The target was a DUF1876 domain-containing protein from Geodermatophilaceae, possibly a single domain of it, with this sequence: MDATKNWTVTIEISEHDGHTRAVAKLHTGKNDEIAGLGFARLNPVDKDVPDIGDEIAAARALSDLSRRLLGTATDDIEQNSGAPAHLVM

The starting binder was an antibody Fv: VH: QVQLQQWGAGLLKPSETLSLTCAVYGGSVSDDVYSWIRQPPGKGLEWIGEIILGSFTKYNPSLKSRVTISVDTSKNQFSLKLSSVTAADTAVYYCARLERGDDGYGYANWGQGTLVTVSS VL: DVVMTQSPLSLPVTPGEPASISCRSSQSVLDGNGNNFLDWYLQKPGQSPQLLIYLASNRFSGVPDRFSGSGSGTDFTLKISRVEAEDVGVYYCMQNLLGRGTFGQGTKVEIK

Residues are numbered sequentially along each chain, not by an antibody convention. The site on the target combined a helical face, running from Arg60 to Gln79, with neighboring strands that carried Val23, Leu37 and Phe39. The heavy chain reached across strands and helix, while the light chain lay along the helix and the C-terminal tail.

All structures and binding effects described here were computed, not measured. Each mutant was compared with the reference, the best design up to that point, which at first was the starting Fv.

## Heavy-chain Arg100 and light-chain Phe37

The first mutant changed heavy-chain arginine 100 to lysine and light-chain phenylalanine 37 to tyrosine. Arg100, in CDR-H3, had formed a salt bridge with target Asp64 while lying close to the like charges of target Arg67 and Arg68. Phe37, in CDR-L1, had rested against Arg67.

Predicted binding was unchanged, and neither mutation was kept. Lys100 held the salt bridge and packed against target Leu37, Phe39 and Asp64, but still put a positive charge beside two arginines. Tyr37 kept the packing on Arg67 and hydrogen-bonded to it, as did the backbone of light-chain Leu97. Both mutations preserved the basic chemistry, which may be why the extra contacts counted for little.

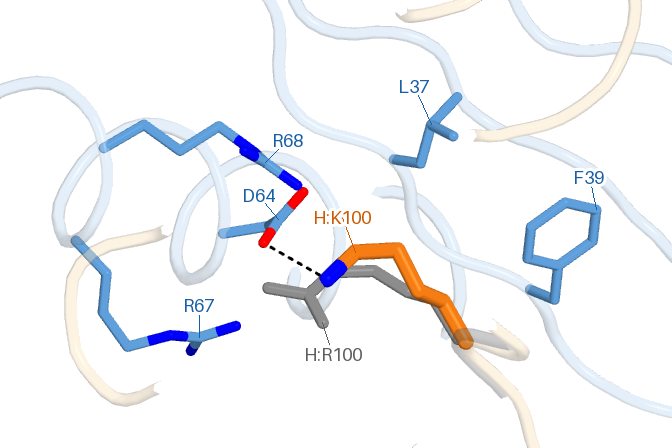
Heavy-chain arginine 100 to lysine, with the old side chain in gray, the new one in orange, and target Leu37, Phe39, Asp64, Arg67 and Arg68 in blue. Each close-up shows one of several predicted models, with close polar atoms joined by dashes; the description keeps to bonds found in a majority of the models.

## Heavy-chain Leu53

In CDR-H2, heavy-chain leucine 53 was mutated to phenylalanine. The leucine had packed against Val23 and Leu37 on the target's strands.

The mutant scored below the reference. The ring kept both contacts and reached target Ala35 and Gly36, but heavy-chain Asp102 stopped packing on target Arg41. The larger side chain may have shifted how the heavy chain sat on the strands.

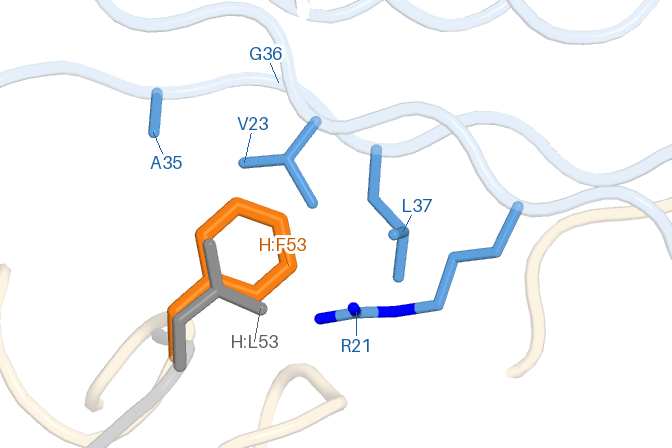
Heavy-chain leucine 53 to phenylalanine, with target Arg21, Val23, Ala35, Gly36 and Leu37.

## Light-chain Gly32

This mutant took light-chain glycine 32 to valine, at a CDR-L1 position that had only grazed target Met89.

Predicted affinity stayed about level, and the glycine was retained. Valine did pack against Met89, but that is the last residue of the target chain, and covering a probably mobile end may be worth little.

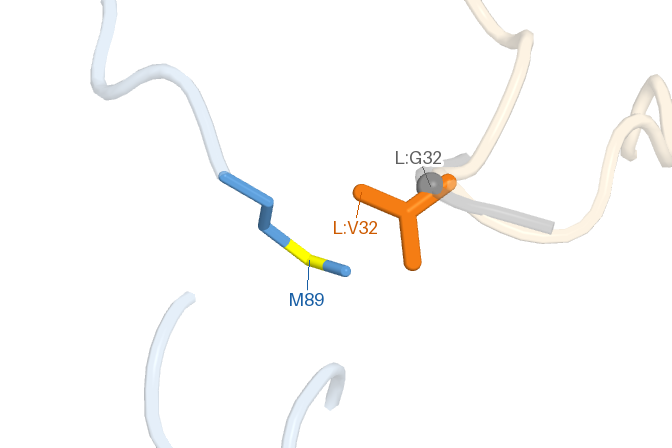
Light-chain glycine 32 to valine, beside target Met89.

## Light-chain Phe37

The mutation of light-chain phenylalanine 37 to glutamine replaced the ring that lay against target Arg67.

Predicted binding was reduced. Glutamine hardly reached Arg67, light-chain Asp31 lost its salt bridge to that arginine, and light-chain Leu98 came off target Met89. An aromatic face suits the flat, positive end of an arginine, and a flexible amide was probably a poor substitute.

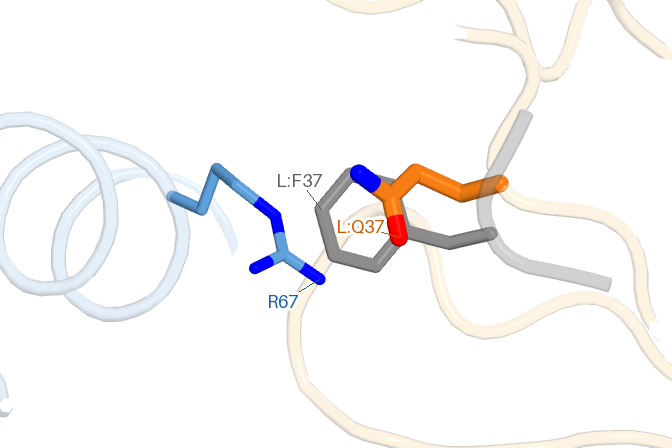
Light-chain phenylalanine 37 to glutamine, beside target Arg67.

## Heavy-chain Asp103

Changing heavy-chain aspartate 103 to asparagine removed a CDR-H3 charge. The aspartate had made a hydrogen bond to target His19 and a salt bridge with target Arg41.

The mutant scored alongside the reference and was not adopted. Asparagine only brushed those two residues. Elsewhere, light-chain Arg100 gained a salt bridge with target Glu78, and light-chain Gln27 lost its hydrogen bond to target His86. The aspartate's contacts apparently contributed little, or their loss was offset.

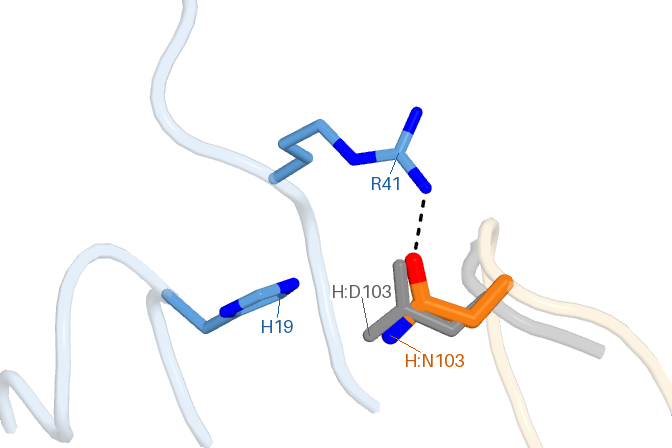
Heavy-chain aspartate 103 to asparagine, with target His19 and Arg41.

## Heavy-chain Phe56

Next came heavy-chain phenylalanine 56 to tyrosine. This CDR-H2 ring had lain across target Lys25, Glu33, Ile34 and Ala35.

Predicted binding was essentially the same, so the reference stood. Tyrosine covered that patch except for Ile34, and light-chain Leu98 lost contact with target Met89. The hydroxyl found no hydrogen-bond partner on the target, so the two rings seemed to be doing much the same job.

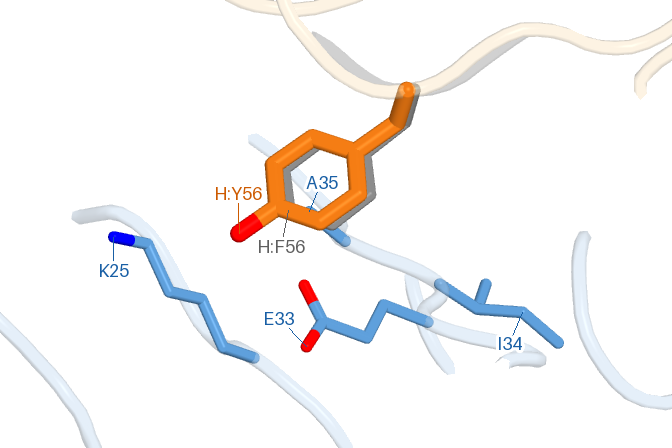
Heavy-chain phenylalanine 56 to tyrosine, with target Lys25, Glu33, Ile34 and Ala35.

## Light-chain Asn33

In CDR-L1, light-chain asparagine 33 was changed to serine. The asparagine had hydrogen-bonded to Ser63 on the target helix.

Predicted affinity neither rose nor fell appreciably, and Asn33 stayed. The shorter serine gave up the bond and made only marginal contact. Such a bond may bring little net gain when water can satisfy both partners instead.

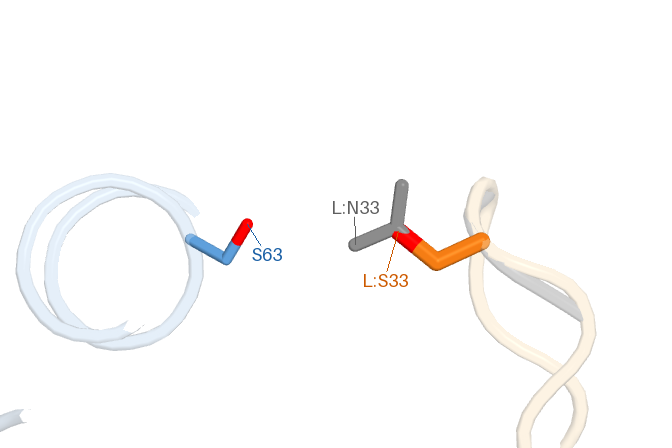
Light-chain asparagine 33 to serine, beside target Ser63.

## Light-chain Leu30 and Phe37

This mutant paired light-chain leucine 30 to phenylalanine with light-chain phenylalanine 37 to tryptophan. Leu30 had skimmed target Met89, and Phe37 had packed on target Arg67.

By the score it matched the reference, and neither mutation was carried forward. Phe30 remained at the fringe of Met89, while Trp37 kept an aromatic face on Arg67. The light-chain Leu97 backbone gained a hydrogen bond to Arg67, but light-chain Asp31 lost its salt bridge there and light-chain Asn33 its bond to target Ser63. The bulkier loop seemed merely to trade contacts.

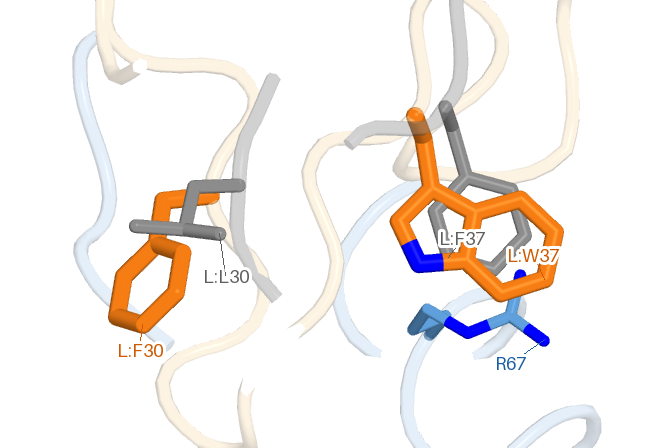
Light-chain leucine 30 to phenylalanine and phenylalanine 37 to tryptophan, with target Arg67.

## Heavy-chain Asp102

The mutation of heavy-chain aspartate 102 to glutamate lengthened a CDR-H3 acid. The aspartate had packed on target Arg41, hydrogen-bonded to its backbone and formed a salt bridge with target Arg60.

Predicted binding was unchanged, leaving the aspartate in place. Glutamate kept the hydrogen bond and the salt bridge, and packed on Arg60 instead of Arg41. These flexible arginines could presumably accommodate an acid of either length.

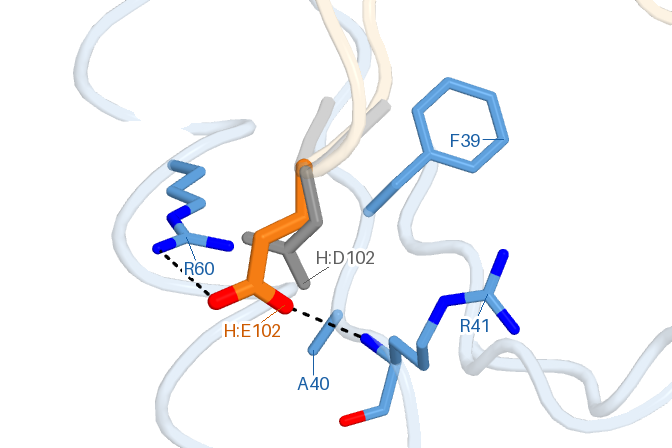
Heavy-chain aspartate 102 to glutamate, with target Phe39, Ala40, Arg41 and Arg60.

## Heavy-chain Arg100

Here heavy-chain arginine 100 was mutated to proline. The arginine had paired with target Asp64, close to target Arg67 and Arg68.

Predicted binding was improved, and this mutant became the reference. Proline packed on target Leu37 and Phe39. The Asp64 salt bridge was gone, as was one between heavy-chain Asp31 and target Arg21, and light-chain Asp1 no longer sat near the like charge of target Glu78. Lysine had reached the same hydrophobic pair with no net gain, so removing the positive charge was probably important, though proline may also have stiffened the loop.

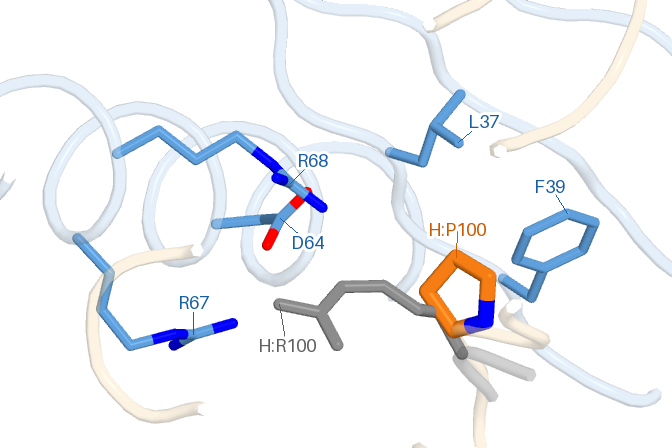
Heavy-chain arginine 100 to proline, with target Leu37, Phe39, Asp64, Arg67 and Arg68.

## Heavy-chain Lys58

On the Pro100 background, heavy-chain lysine 58 was changed to arginine. This CDR-H2 lysine had formed a salt bridge with target Asp75.

Predicted affinity rose, and Arg58 joined Pro100 in the reference. Arginine kept the salt bridge, packed against target Gly71 and hydrogen-bonded to its backbone. Glycine leaves the helix backbone accessible, which likely suited a broad guanidinium group with several hydrogen-bond donors. Light-chain Arg100 also gained a salt bridge with target Glu78, although light-chain Asp1 moved back near that acid.

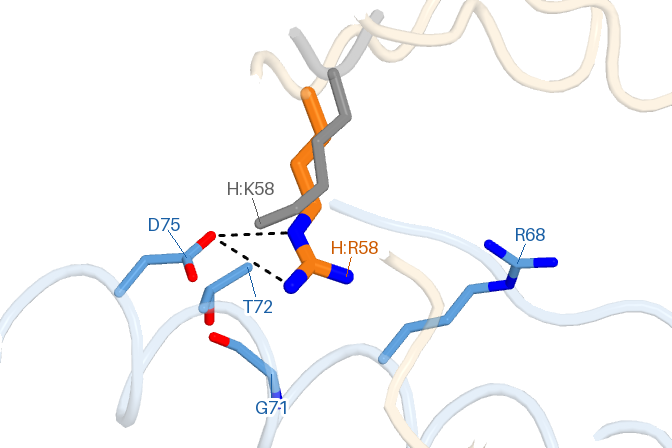
Heavy-chain lysine 58 to arginine, with target Arg68, Gly71, Thr72 and Asp75.

## Light-chain Phe37 again

This mutant changed light-chain phenylalanine 37 to leucine, exchanging the ring on target Arg67 for an aliphatic side chain.

It was inferior to the reference by the score. Leucine made scant contact with Arg67, and a new hydrogen bond from the light-chain Leu97 backbone to that arginine did not compensate. Together with the glutamine, tyrosine and tryptophan mutants, this suggested that an aromatic face mattered more than hydrophobicity alone.

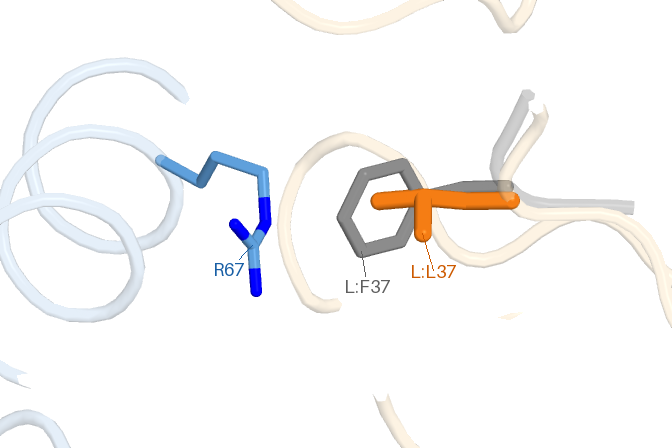
Light-chain phenylalanine 37 to leucine, beside target Arg67.

## Heavy-chain Ile52

In CDR-H2, heavy-chain isoleucine 52 was mutated to tryptophan. The isoleucine had packed against target Arg68.

Predicted affinity fell. Tryptophan kept that contact and added target Ile34, but heavy-chain Phe56 came away from target Lys25, and heavy-chain Pro61 from target Asp75. As at position 53, extra bulk seemed to gain local contact at the expense of the surrounding fit.

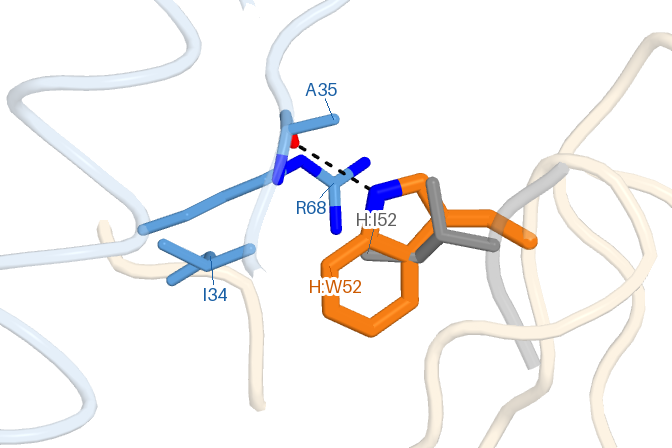
Heavy-chain isoleucine 52 to tryptophan, with target Ile34, Ala35 and Arg68.

## Heavy-chain Asp103 again

Then came heavy-chain aspartate 103 to valine. In the current reference, the aspartate had no consistent contact with the target.

The mutant scored about the same and was set aside. Valine made no lasting contact either, which, like the asparagine result, suggested that little depended on this side chain.

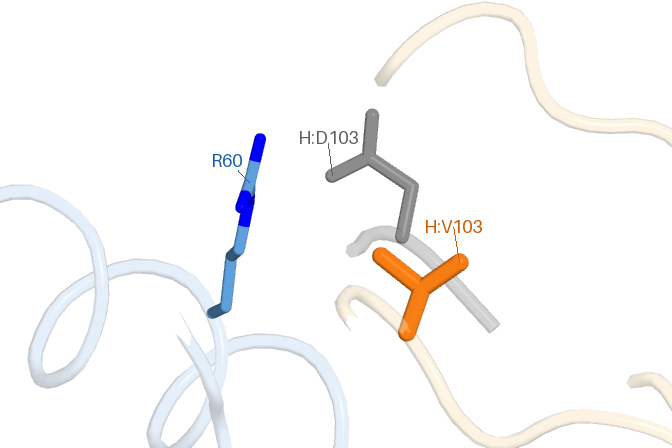
Heavy-chain aspartate 103 to valine, with target Arg60.

## Heavy-chain Phe56 and Pro100

This mutant combined heavy-chain phenylalanine 56 to tyrosine with heavy-chain proline 100 to tyrosine. In the reference, Phe56 had covered target Lys25, Glu33, Ile34 and Ala35, while Pro100 had packed only on target Phe39.

It scored above the reference and replaced it, with both tyrosines carried forward. Tyr100 packed on target Leu37, Phe39 and Asp64, and hydrogen-bonded to Asp64 and Arg68. An uncharged ring with a hydroxyl that can both donate and accept plausibly suited this mix of hydrophobic, acidic and basic neighbors. Tyr56 lay on target Asp32, Glu33 and Ile34 and hydrogen-bonded to target Thr72, while heavy-chain Leu53 left target Val23. Tyr56 alone had been neutral, which pointed toward Tyr100, but that was on an earlier background and without the Thr72 bond, so both may have contributed.

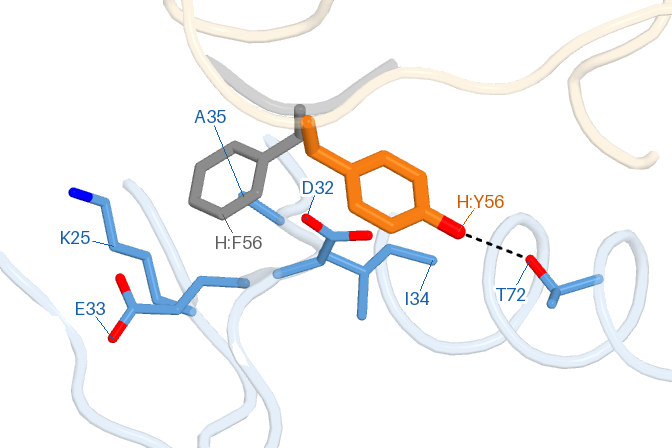
Heavy-chain phenylalanine 56 to tyrosine, with target Lys25, Asp32, Glu33, Ile34, Ala35 and Thr72.

## Heavy-chain Tyr100 and light-chain Phe37

The mutations here were heavy-chain tyrosine 100 to leucine and light-chain phenylalanine 37 to leucine. Tyr100 had linked target Leu37 and Phe39 to Asp64 and Arg68, and Phe37 had lain on target Arg67.

Predicted binding was sharply reduced. Heavy-chain Leu100 kept the hydrophobic contacts but could not make tyrosine's hydrogen bonds. The light-chain leucine did pack on Arg67 this time, but light-chain Asp31 lost its salt bridge there. Heavy-chain Tyr56 left target Asp32, and heavy-chain Asp102 lost a backbone hydrogen bond to target Arg60. Contacts regained with target Arg21 and Val23 did not compensate. The light-chain mutation had already scored lower alone, so the drop probably reflected both changes.

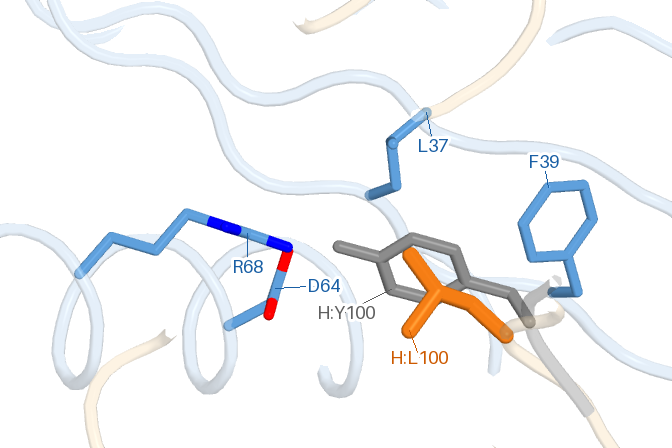
Heavy-chain tyrosine 100 to leucine, with target Leu37, Phe39, Asp64 and Arg68.

## Heavy-chain Tyr100

The mutation of heavy-chain tyrosine 100 to threonine kept a hydroxyl but removed the ring. The tyrosine had packed on target Leu37 and Phe39 and hydrogen-bonded to target Asp64 and Arg68.

The mutant scored below the reference. Threonine scarcely met the hydrophobic pair and made neither hydrogen bond. Heavy-chain Tyr56 slid from target Asp32 toward Lys25 and Ala35, heavy-chain Leu53 regained target Val23, and heavy-chain Asp102 again lost its backbone bond to target Arg60. As the only mutation, this showed that Tyr100 mattered to the prediction, probably because its ring both covered the patch and held the hydroxyl within reach of the helix.

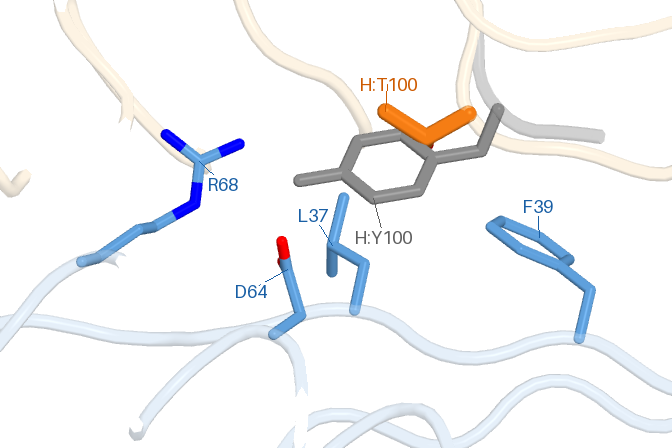
Heavy-chain tyrosine 100 to threonine, with target Leu37, Phe39, Asp64 and Arg68.

## The resulting design

The best design overall carried three heavy-chain mutations: phenylalanine 56 to tyrosine, lysine 58 to arginine and arginine 100 to tyrosine. It scored far above the starting Fv, and its interface was predicted with confidence. Its sequence was: VH: QVQLQQWGAGLLKPSETLSLTCAVYGGSVSDDVYSWIRQPPGKGLEWIGEIILGSYTRYNPSLKSRVTISVDTSKNQFSLKLSSVTAADTAVYYCARLEYGDDGYGYANWGQGTLVTVSS VL: DVVMTQSPLSLPVTPGEPASISCRSSQSVLDGNGNNFLDWYLQKPGQSPQLLIYLASNRFSGVPDRFSGSGSGTDFTLKISRVEAEDVGVYYCMQNLLGRGTFGQGTKVEIK

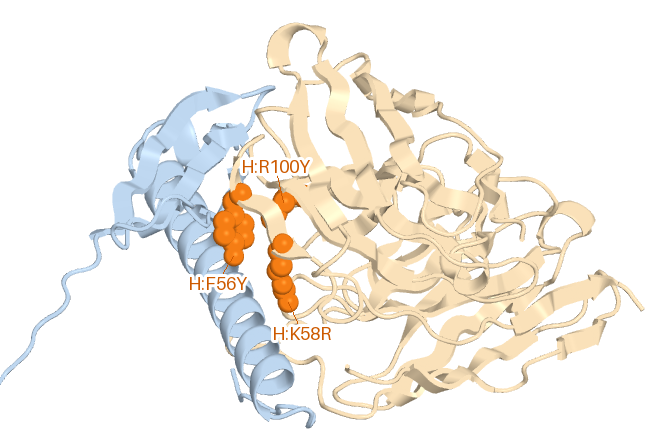
The whole final complex, with the target in pale blue, the binder in pale orange and the side chains that differ from the start as orange spheres.

## What this target wants

The predictions favored an uncharged residue at heavy-chain 100, best of all a tyrosine that covered target Leu37 and Phe39 while bonding to Asp64 and Arg68. At heavy-chain 58 they favored arginine, engaging target Asp75 and the Gly71 backbone. At light-chain 37 they favored an aromatic ring against target Arg67, and heavy-chain 56 accommodated either ring tried, with tyrosine able to reach target Thr72.

Around these sat contacts that were never mutated, so their worth was untested. Heavy-chain Glu50 paired with target Arg68, light-chain Asp31 with Arg67, and light-chain Arg100 with Asp75 and Glu78, while light-chain Leu98 packed along the helix.

The predictions argued against positive charge at heavy-chain 100, replacing its tyrosine with something short or purely aliphatic, losing the ring at light-chain 37, and putting large aromatics in place of heavy-chain Ile52 or Leu53. Changes at light-chain 30, 32 and 33 or heavy-chain 103, and a longer acid at heavy-chain 102, made little difference to predicted binding.